The target is the type I restriction enzyme R protein N-terminal domain-containing protein from Bacteroidota bacterium.

Target sequence: MKETLYDPVRRRVVVATPEEKVRQGFIHTLLKQGYPLSAIQVEYKVGRGRFDVAVLKQDGSLWLLAECKASSTAAAESQWLRTWAQLRRYAQALPPVHHWVVVWGSHVWCWKADTGQLLEALPPYPA

Starting minibinder sequence: QRPLTYEEATRLLARSRRLYNEAVRLYAEDGSADAEDALDTMGRNLFRAMKEYRDARERYRAAQ

Modelled complex:
């Protein structure tokens, strides 16, 4: 029998793949920090891309966009950081967002989208 | 070669974050090829420190 998890955002039981475990762990982190469940979206489509998790402000604007990774993406290590630098220069191709997040296993990395600064922790929800 | 302890990885991450954030600020002010190279180097160092921290924390938790 496959291991499963309850997904409160989609209100259904899902298969607990390694990535799904990471996504659900991050959702629990957001909820414990007081983020409203209604603000959280999964598999969020934006432009031509899709992000594992999004959090919307009450006015519908994007507070954060997150990618969830179960394993190391060593091949992407240098390319990811170069891509971030390029995106800072050409950010017109990205939707307006306050924070960009990468979740690796149980740890959350959060950048300010406007400056590229890495924060020490997830910010509080701005409601 | 020897894996970092959780304490060592925490300190490395904190230092690497500071150096990366400083390189981000300097690049924003200057925009030169030298500043871009420094930002690239600090970004790679930060990424490695993040991985070391994750791995060290997992080892620490497994040993509790």
């Amino acid at each position: 029998m496959k291991e499963t998890l309850y997904d409160p955002v989609r209100r259904r039981v899902v298969v607990a793949t390694p990535e799904e475990k990471v996504r659900q762990g991050f959702i629990h982190t957001l909820l414990k920090q007081g983020y409203p469940l209604s603000a959280i979206q999964v598999e969020y489509k934006v432009g031509r891309g899709r992000f594992d998790v999004a959090v919307l402000k009450q006015d519908g604007s994007l507070w954060l966009l997150a990618e969830c990774k179960a394993s190391s993406t060593a091949a992407a290590e240098s390319q990811w950081l170069r891509t971030w630098a390029q995106l800072r220069r050409y950010a017109q191709a990205l939707p307006p967002v306050h924070h960009w997040v990468v979740v690796w296993g149980s740890h959350v990395w959060c950048w300010k989208a406007d400056t590229g600064q890495l924060l020490e922790a997830l910010p509080p929800y701005p409601a | 070669q020897r894996p970092l302890t959780y304490e060592e990885a925490t300190r490395l991450l904190a230092r690497s974050r500071r150096l990366y954030n400083e390189a981000v600020r300097l690049y924003a002010e200057d925009g030169s090829a030298d500043a871009e190279d420094a930002l690239d180097t600090m970004g790679r160092n930060l990424f490695r420190a993040m991985k070391e921290y994750r791995d060290a924390r997992e080892r620490y938790r497994a040993a509790q």

All structures are computed, and each effect comes from comparing predicted interfaces rather than from measurement.

The first step mutates binder Arg57, a helix 2 residue that hydrogen-bonds to target His107, to Tyr. After this mutation, the binder is predicted to bind tighter, and the variant becomes the baseline. Tyr57 rests against His107 without the hydrogen bond; an aromatic ring may suit the histidine better than a long, positive side chain does.

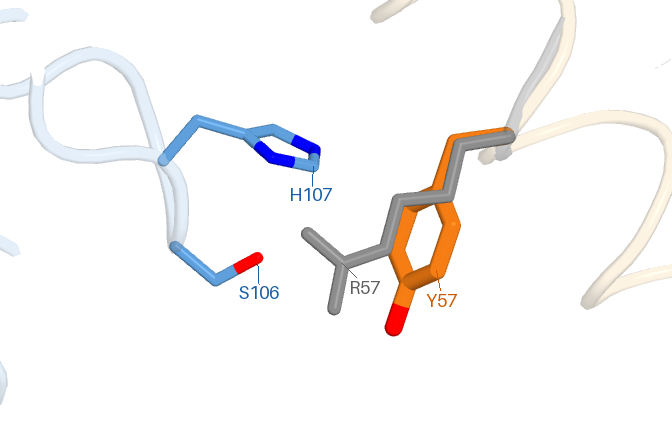
Arg57 to Tyr beside target Ser106 and His107, with the old side chain gray, the new one orange and target residues blue. Dashes in these pictures mark polar contacts in a single prediction; the text follows the consensus of the predictions, so the two can differ.

The next step combines Arg54 to Leu, Tyr57 to Asp and Glu58 to Thr in binder helix 2. Arg54 lies against target Trp104 and His107, while Tyr57 contacts His107 and Glu58 only grazes it. The variant is predicted to bind far more strongly than the baseline and replaces it. Leu54 adds target Trp80 to its partners, Asp57 hydrogen-bonds to His107, and Thr58 meets target Thr73. Elsewhere, binder Asp40 gains a hydrogen bond to target Trp84. A hydrophobic residue among the tryptophans and an acid beside the histidine are both plausible contributors, but this step cannot separate them.

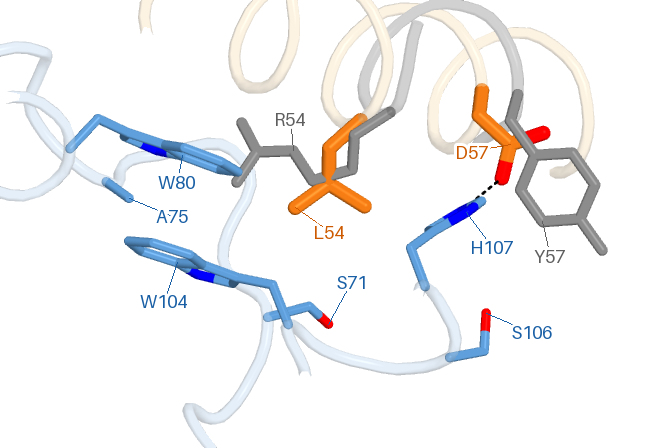
Arg54 to Leu and Tyr57 to Asp, with target Trp80, Trp104 and His107.

Binder Leu54, in contact with target Trp80, Trp104 and His107, is then changed to Ile. The predicted effect on binding is about neutral, and Leu stays. Ile54 trades Trp80 for target Trp109, suggesting that this aromatic patch accepts either hydrophobic shape. The bond from binder Asp40 to target Trp84 also disappears, with no evident net cost.

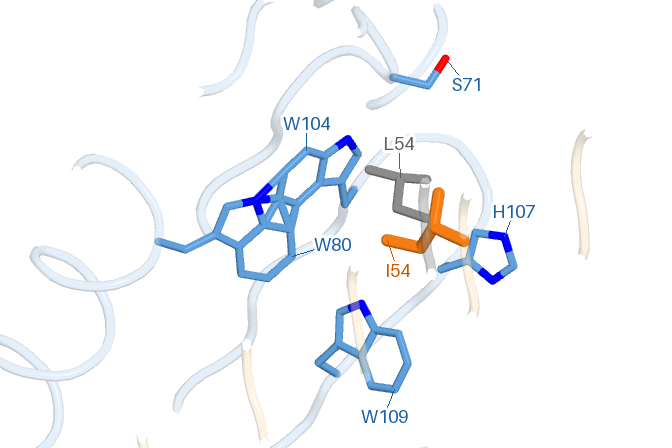
Leu54 to Ile, with target Trp80, Trp104, His107 and Trp109.

Asn21 to Thr, Arg48 to Leu and Met50 to Ile are introduced together. Binder Asn21, in helix 1, hydrogen-bonds to the backbone of target Leu118. In helix 2, Arg48 forms a salt bridge with target Glu77 and touches Leu81, and Met50 lies against target Trp80, Trp109, Trp111 and Leu118. The combination is classed as strongly affinity-reducing in the prediction and is dropped. Thr21 has no stable partner, Leu48 only brushes Glu77, and Ile50 contacts Trp104 and Trp109. The shorter side chains give up polar bonds and hydrophobic reach, and any of these losses could matter.

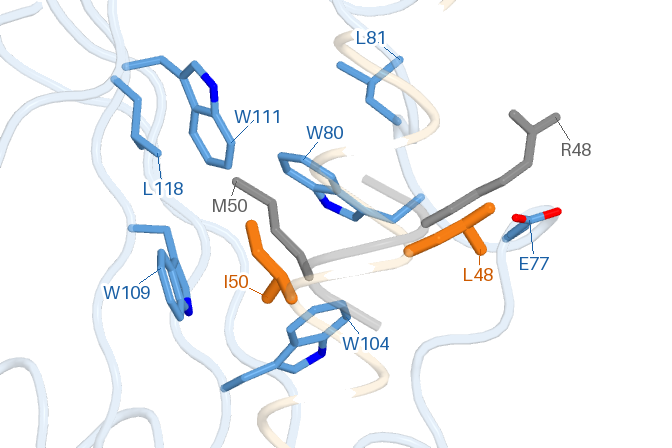
Met50 to Ile and Arg48 to Leu, with target Glu77, Trp80, Trp104, Trp109 and Trp111.

The following step takes binder Asp40, the helix 2 residue hydrogen-bonded to target Trp84, to Ser. Bearing this substitution, the binder is expected to bind less strongly, so Asp is kept. Ser40 bonds to target Arg88 instead, and binder Phe47, Arg48 and Lys51 each lose some packing. A negative charge probably suits the neighborhood of Arg88 better than a neutral hydroxyl.

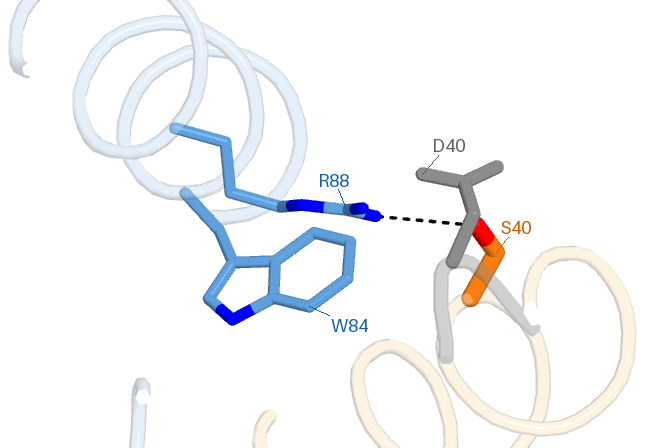
Asp40 to Ser, with target Trp84 and Arg88.

The same stretch of the binder next receives Glu36 to Asp, Leu39 to Thr and Asp40 to Thr. Glu36 forms a salt bridge with target Arg88, Leu39 skims target Trp84, and Asp40 hydrogen-bonds to that tryptophan. After these mutations, the binder is predicted to bind far more loosely, and the baseline stands. No reliable complex emerges, so new contacts cannot be assigned. Shortening one acid and removing the other may undermine the pairing with Arg88.

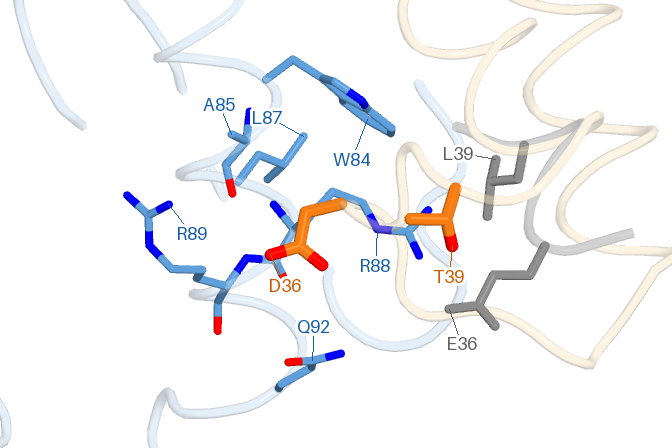
Glu36 to Asp and Leu39 to Thr, overlaid on the baseline pose near target Trp84 and Arg88.

Another step joins Leu13 to Met, in binder helix 1, with Glu36 to Met and Leu39 to Glu. Leu13 and Leu39 lightly touch target Trp109 and Trp84, respectively, and Glu36 pairs with target Arg88. The variant is computed to bind less strongly than the baseline and is set aside. Met13 remains marginal, and neither Met36 nor Glu39 finds a lasting partner. The lost salt bridge is a plausible cause, and the new acid at position 39 does not replace it.

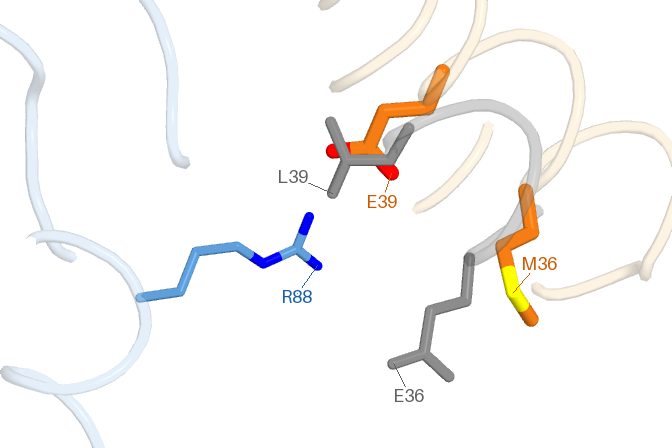
Leu39 to Glu and Glu36 to Met, with target Arg88.

Tyr20 to Val, Glu36 to Tyr and Arg44 to Phe follow as a set. Binder Tyr20 reaches from helix 1 to target Trp84, Trp111, Gly116 and Leu118, hydrogen-bonding to Trp111 and the Gly116 backbone. Binder Glu36 pairs with target Arg88, and Arg44 leans on target Leu81. The predicted effect is strongly detrimental, and none is kept. The binder's placement becomes uncertain. Valine has neither tyrosine's reach nor its hydroxyl, which may contribute, although the salt bridge is removed at the same time.

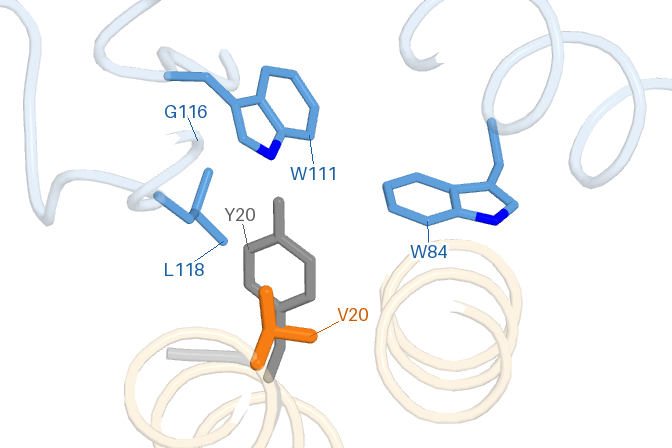
Tyr20 to Val, overlaid on the baseline pose with target Trp84, Trp111, Gly116 and Leu118.

Binder Gly43, in helix 2 and just within reach of target Trp84, is mutated to Leu. This mutant is classed as affinity-reducing in the prediction, and Gly remains. Leu43 contacts target Leu81 and Trp84, but binder Tyr20 and Asp40 lose their hold on Trp84 and the salt bridge from binder Glu36 breaks. The added bulk appears to displace the surrounding interactions.

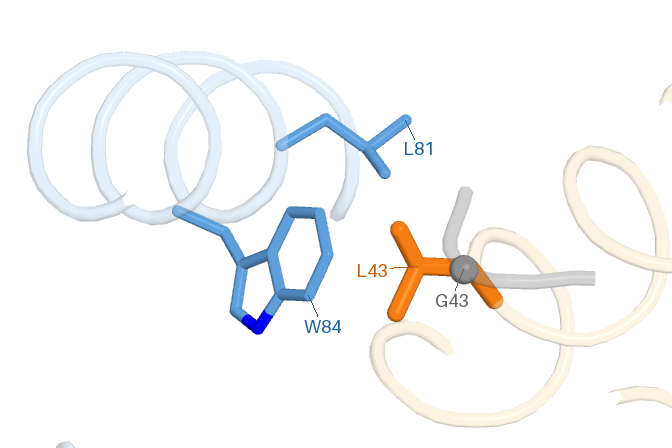
Gly43 to Leu, with target Leu81 and Trp84.

Binder Asp57, hydrogen-bonded to target His107, is next replaced by Leu. With this substitution, the binder is predicted to bind much less strongly, so Asp is retained. Leu57 touches His107 but cannot hydrogen-bond to it, and binder Leu54 loses target Trp80. Since the original Arg also made a hydrogen bond, the preference is probably for a short, acidic partner in particular.

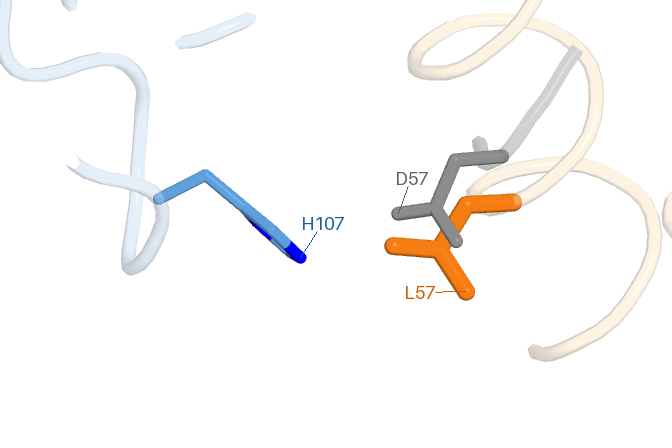
Asp57 to Leu, with target His107.

The next mutation is Phe47 to Val, at a binder helix 2 position nestled among target Trp80, Thr83, Trp84 and Trp111. Afterward the binder is expected to bind more loosely, and the baseline is unchanged. Val47 retains only Trp80, probably because it is too small to fill the space the ring occupies.

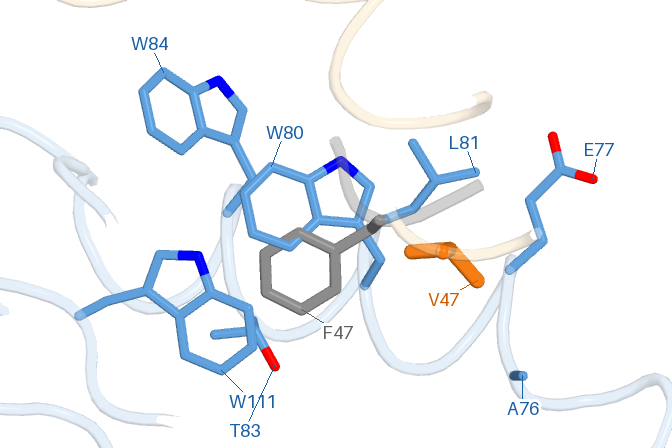
Phe47 to Val, with target Trp80, Thr83, Trp84 and Trp111.

Phe47 to Val is then combined with Met50 to Lys and Asp57 to Arg. In the baseline, binder Phe47 and Met50 share target Trp80 and Trp111, and Asp57 bonds to target His107. The variant is predicted to bind far less strongly than the baseline and is discarded. The binder adopts a different pose, in which none of the new residues holds a stable contact. Placing a charge in the hydrophobic center and reversing another beside His107 may compound the cost of Val47.

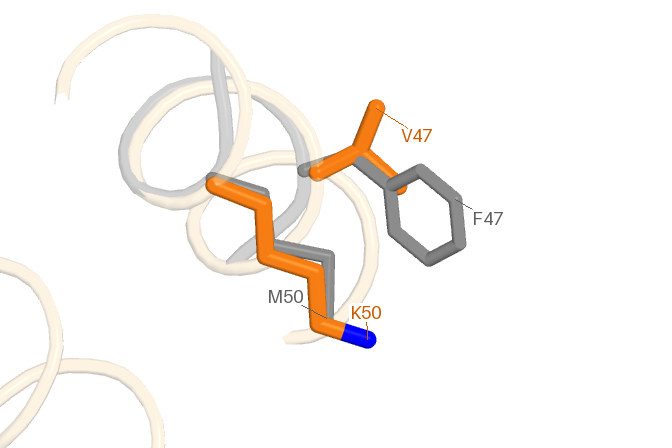
Phe47 to Val and Met50 to Lys, with the old binder overlaid on the new pose and no target residue near enough to draw.

A further step makes Leu39 to Val, Phe47 to Tyr and Tyr53 to Glu in binder helix 2. Leu39 grazes target Trp84, Phe47 sits among the target tryptophans, and Tyr53 lies against target His107. The computed effect is strongly detrimental, and the set is dropped. Val39 contacts Trp84 and Glu53 hydrogen-bonds to His107. Tyr47 leaves target Thr83, Trp84 and Trp111 and bonds to the backbone of target Glu77, while binder Arg48 and Lys51 lose packing against Glu77. The hydroxyl may draw the ring out of its pocket, though its role is not isolated.

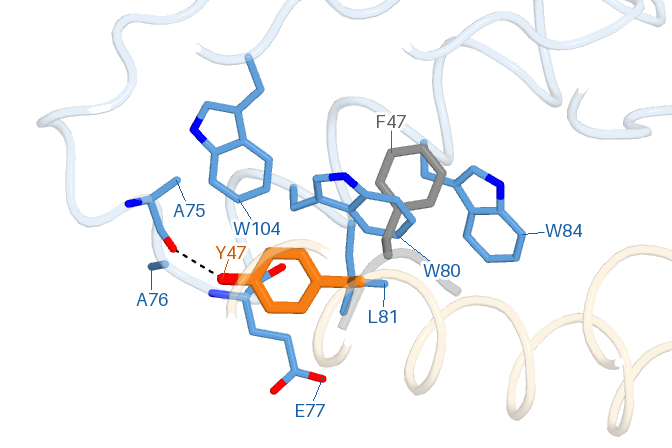
Phe47 to Tyr, with target Glu77, Trp80, Trp84 and Trp104.

Binder Leu46, which sits in helix 2 against target Leu118, is changed to Arg. The prediction classes this mutant as strongly affinity-reducing, so Leu stays. No dependable pose is obtained. A long, charged side chain is presumably hard to accommodate at this hydrophobic contact.

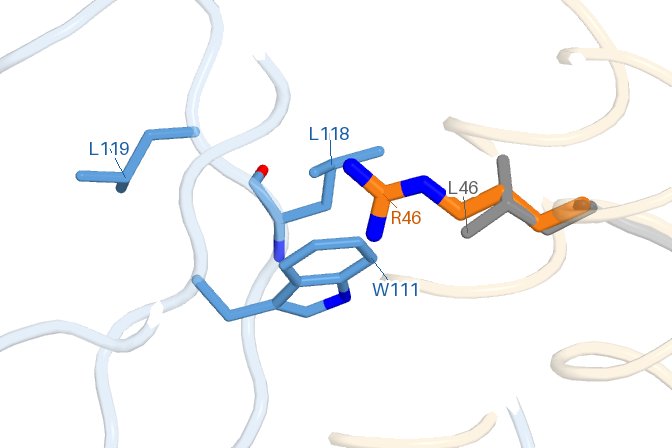
Leu46 to Arg, overlaid on the baseline pose with target Trp111, Leu118 and Leu119.

Leu13 to Met is now made alone, where the binder's leucine only skirts target Trp109. Bearing this substitution, the binder is predicted to bind with essentially unchanged strength, and Leu is kept. Met13 brushes Trp109 and target Leu118, as befits a peripheral position. This suggests that the earlier loss involving Met13 arose at position 36 or 39.

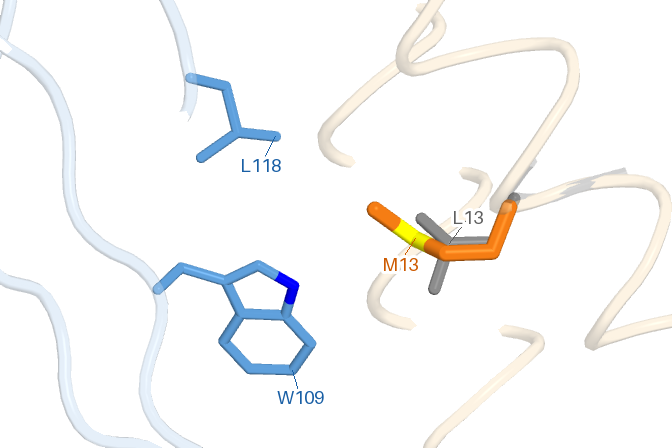
Leu13 to Met, with target Trp109 and Leu118.

Binder Leu39, at the fringe of target Trp84, is mutated to His. The binder is expected to bind much as before, and the baseline is retained. His39 makes fuller contact with Trp84, but extra contact at this edge apparently adds little.

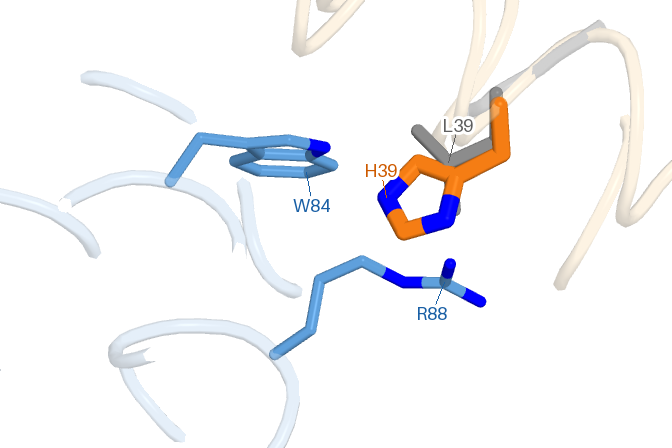
Leu39 to His, with target Trp84 and Arg88.

Arg17 to Lys, Leu54 to Val and Thr58 to Glu are then applied together. Binder Arg17, in helix 1, touches target Leu118 and hydrogen-bonds to the Leu119 backbone. Binder Leu54 contacts target Trp80, Trp104 and His107, and Thr58 meets target Thr73. The variant is predicted to bind more strongly than the baseline and takes its place. Lys17 keeps only Leu118, Val54 keeps Trp80 and His107, and the restored Glu58 hydrogen-bonds to target Ser71. Binder Asn21 and Asp57 also gain packing against Leu118 and His107, respectively. The new bond and a closer fit may outweigh the lost contacts, but no single mutation can be credited.

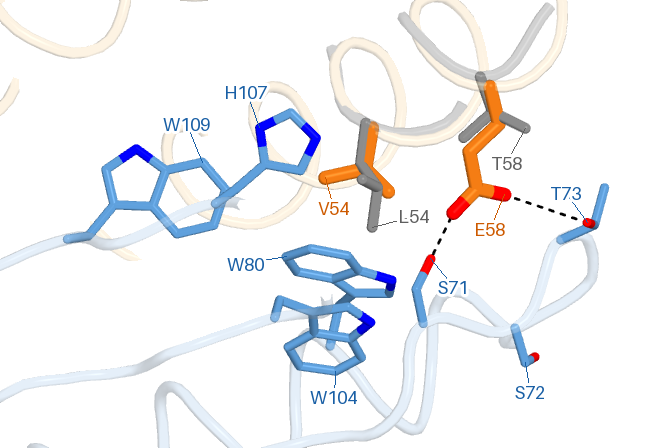
Leu54 to Val and Thr58 to Glu, with target Ser71, Thr73, Trp80 and His107.

Binder Val24, in helix 1 against target Gly116 and Gln117, is changed to Tyr. The predicted effect is detrimental, and Val remains. Tyr24 contacts target Thr115 and Gly116, while binder Tyr20 and Asn21 lose packing against Gly116 and Leu118. The larger ring probably pushes helix 1 away from this target loop.

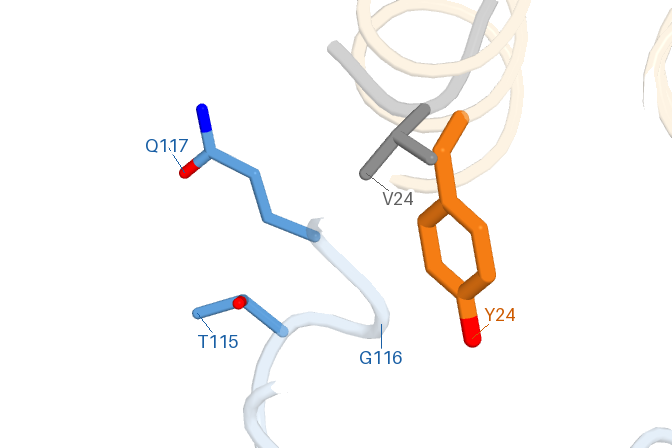
Val24 to Tyr, with target Thr115, Gly116 and Gln117.

The best design overall carries Arg17 to Lys, Arg54 to Val and Arg57 to Asp relative to the start. Its interface is modelled with confidence, and it is predicted to bind far more strongly than the starting binder.

Final sequence: QRPLTYEEATRLLARSKRLYNEAVRLYAEDGSADAEDALDTMGRNLFRAMKEYVDADERYRAAQ

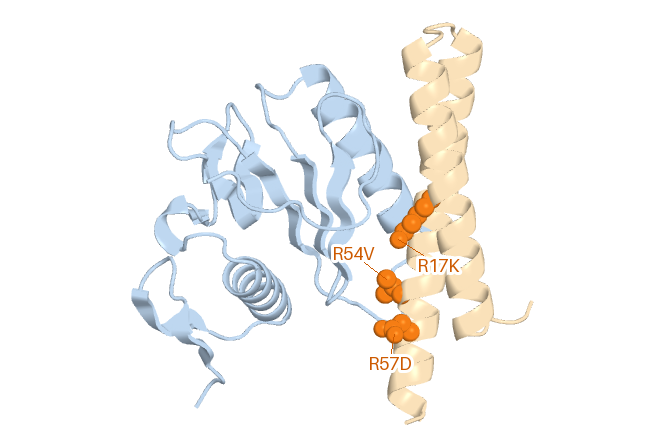
The final complex, with the target pale blue, the binder pale orange and side chains that differ from the start as orange spheres.

The predictions favor a binder that covers target Trp80, Trp84, Trp109, Trp111 and Leu118 with well-fitted hydrophobic side chains. Binder position 47 does best with Phe, position 46 with Leu rather than a charged residue, and position 54 with Leu, Ile or Val. Binder Tyr20, Asn21 and Met50 also appear worth keeping, although they are only mutated in combinations.

Around this center, the favored polar residues are binder Asp57 at target His107, and binder Glu36 and Asp40 at target Arg88 and Trp84. Binder Arg48 pairs with target Glu77 and binder Glu58 with target Ser71, though their individual value is unresolved. Binder positions 13 and 39 tolerate some variation. The predictions argue against bulk at binder positions 24 and 43, against shrinking Phe47, and against removing the acids at positions 40 and 57, even when the replacement makes contacts of its own.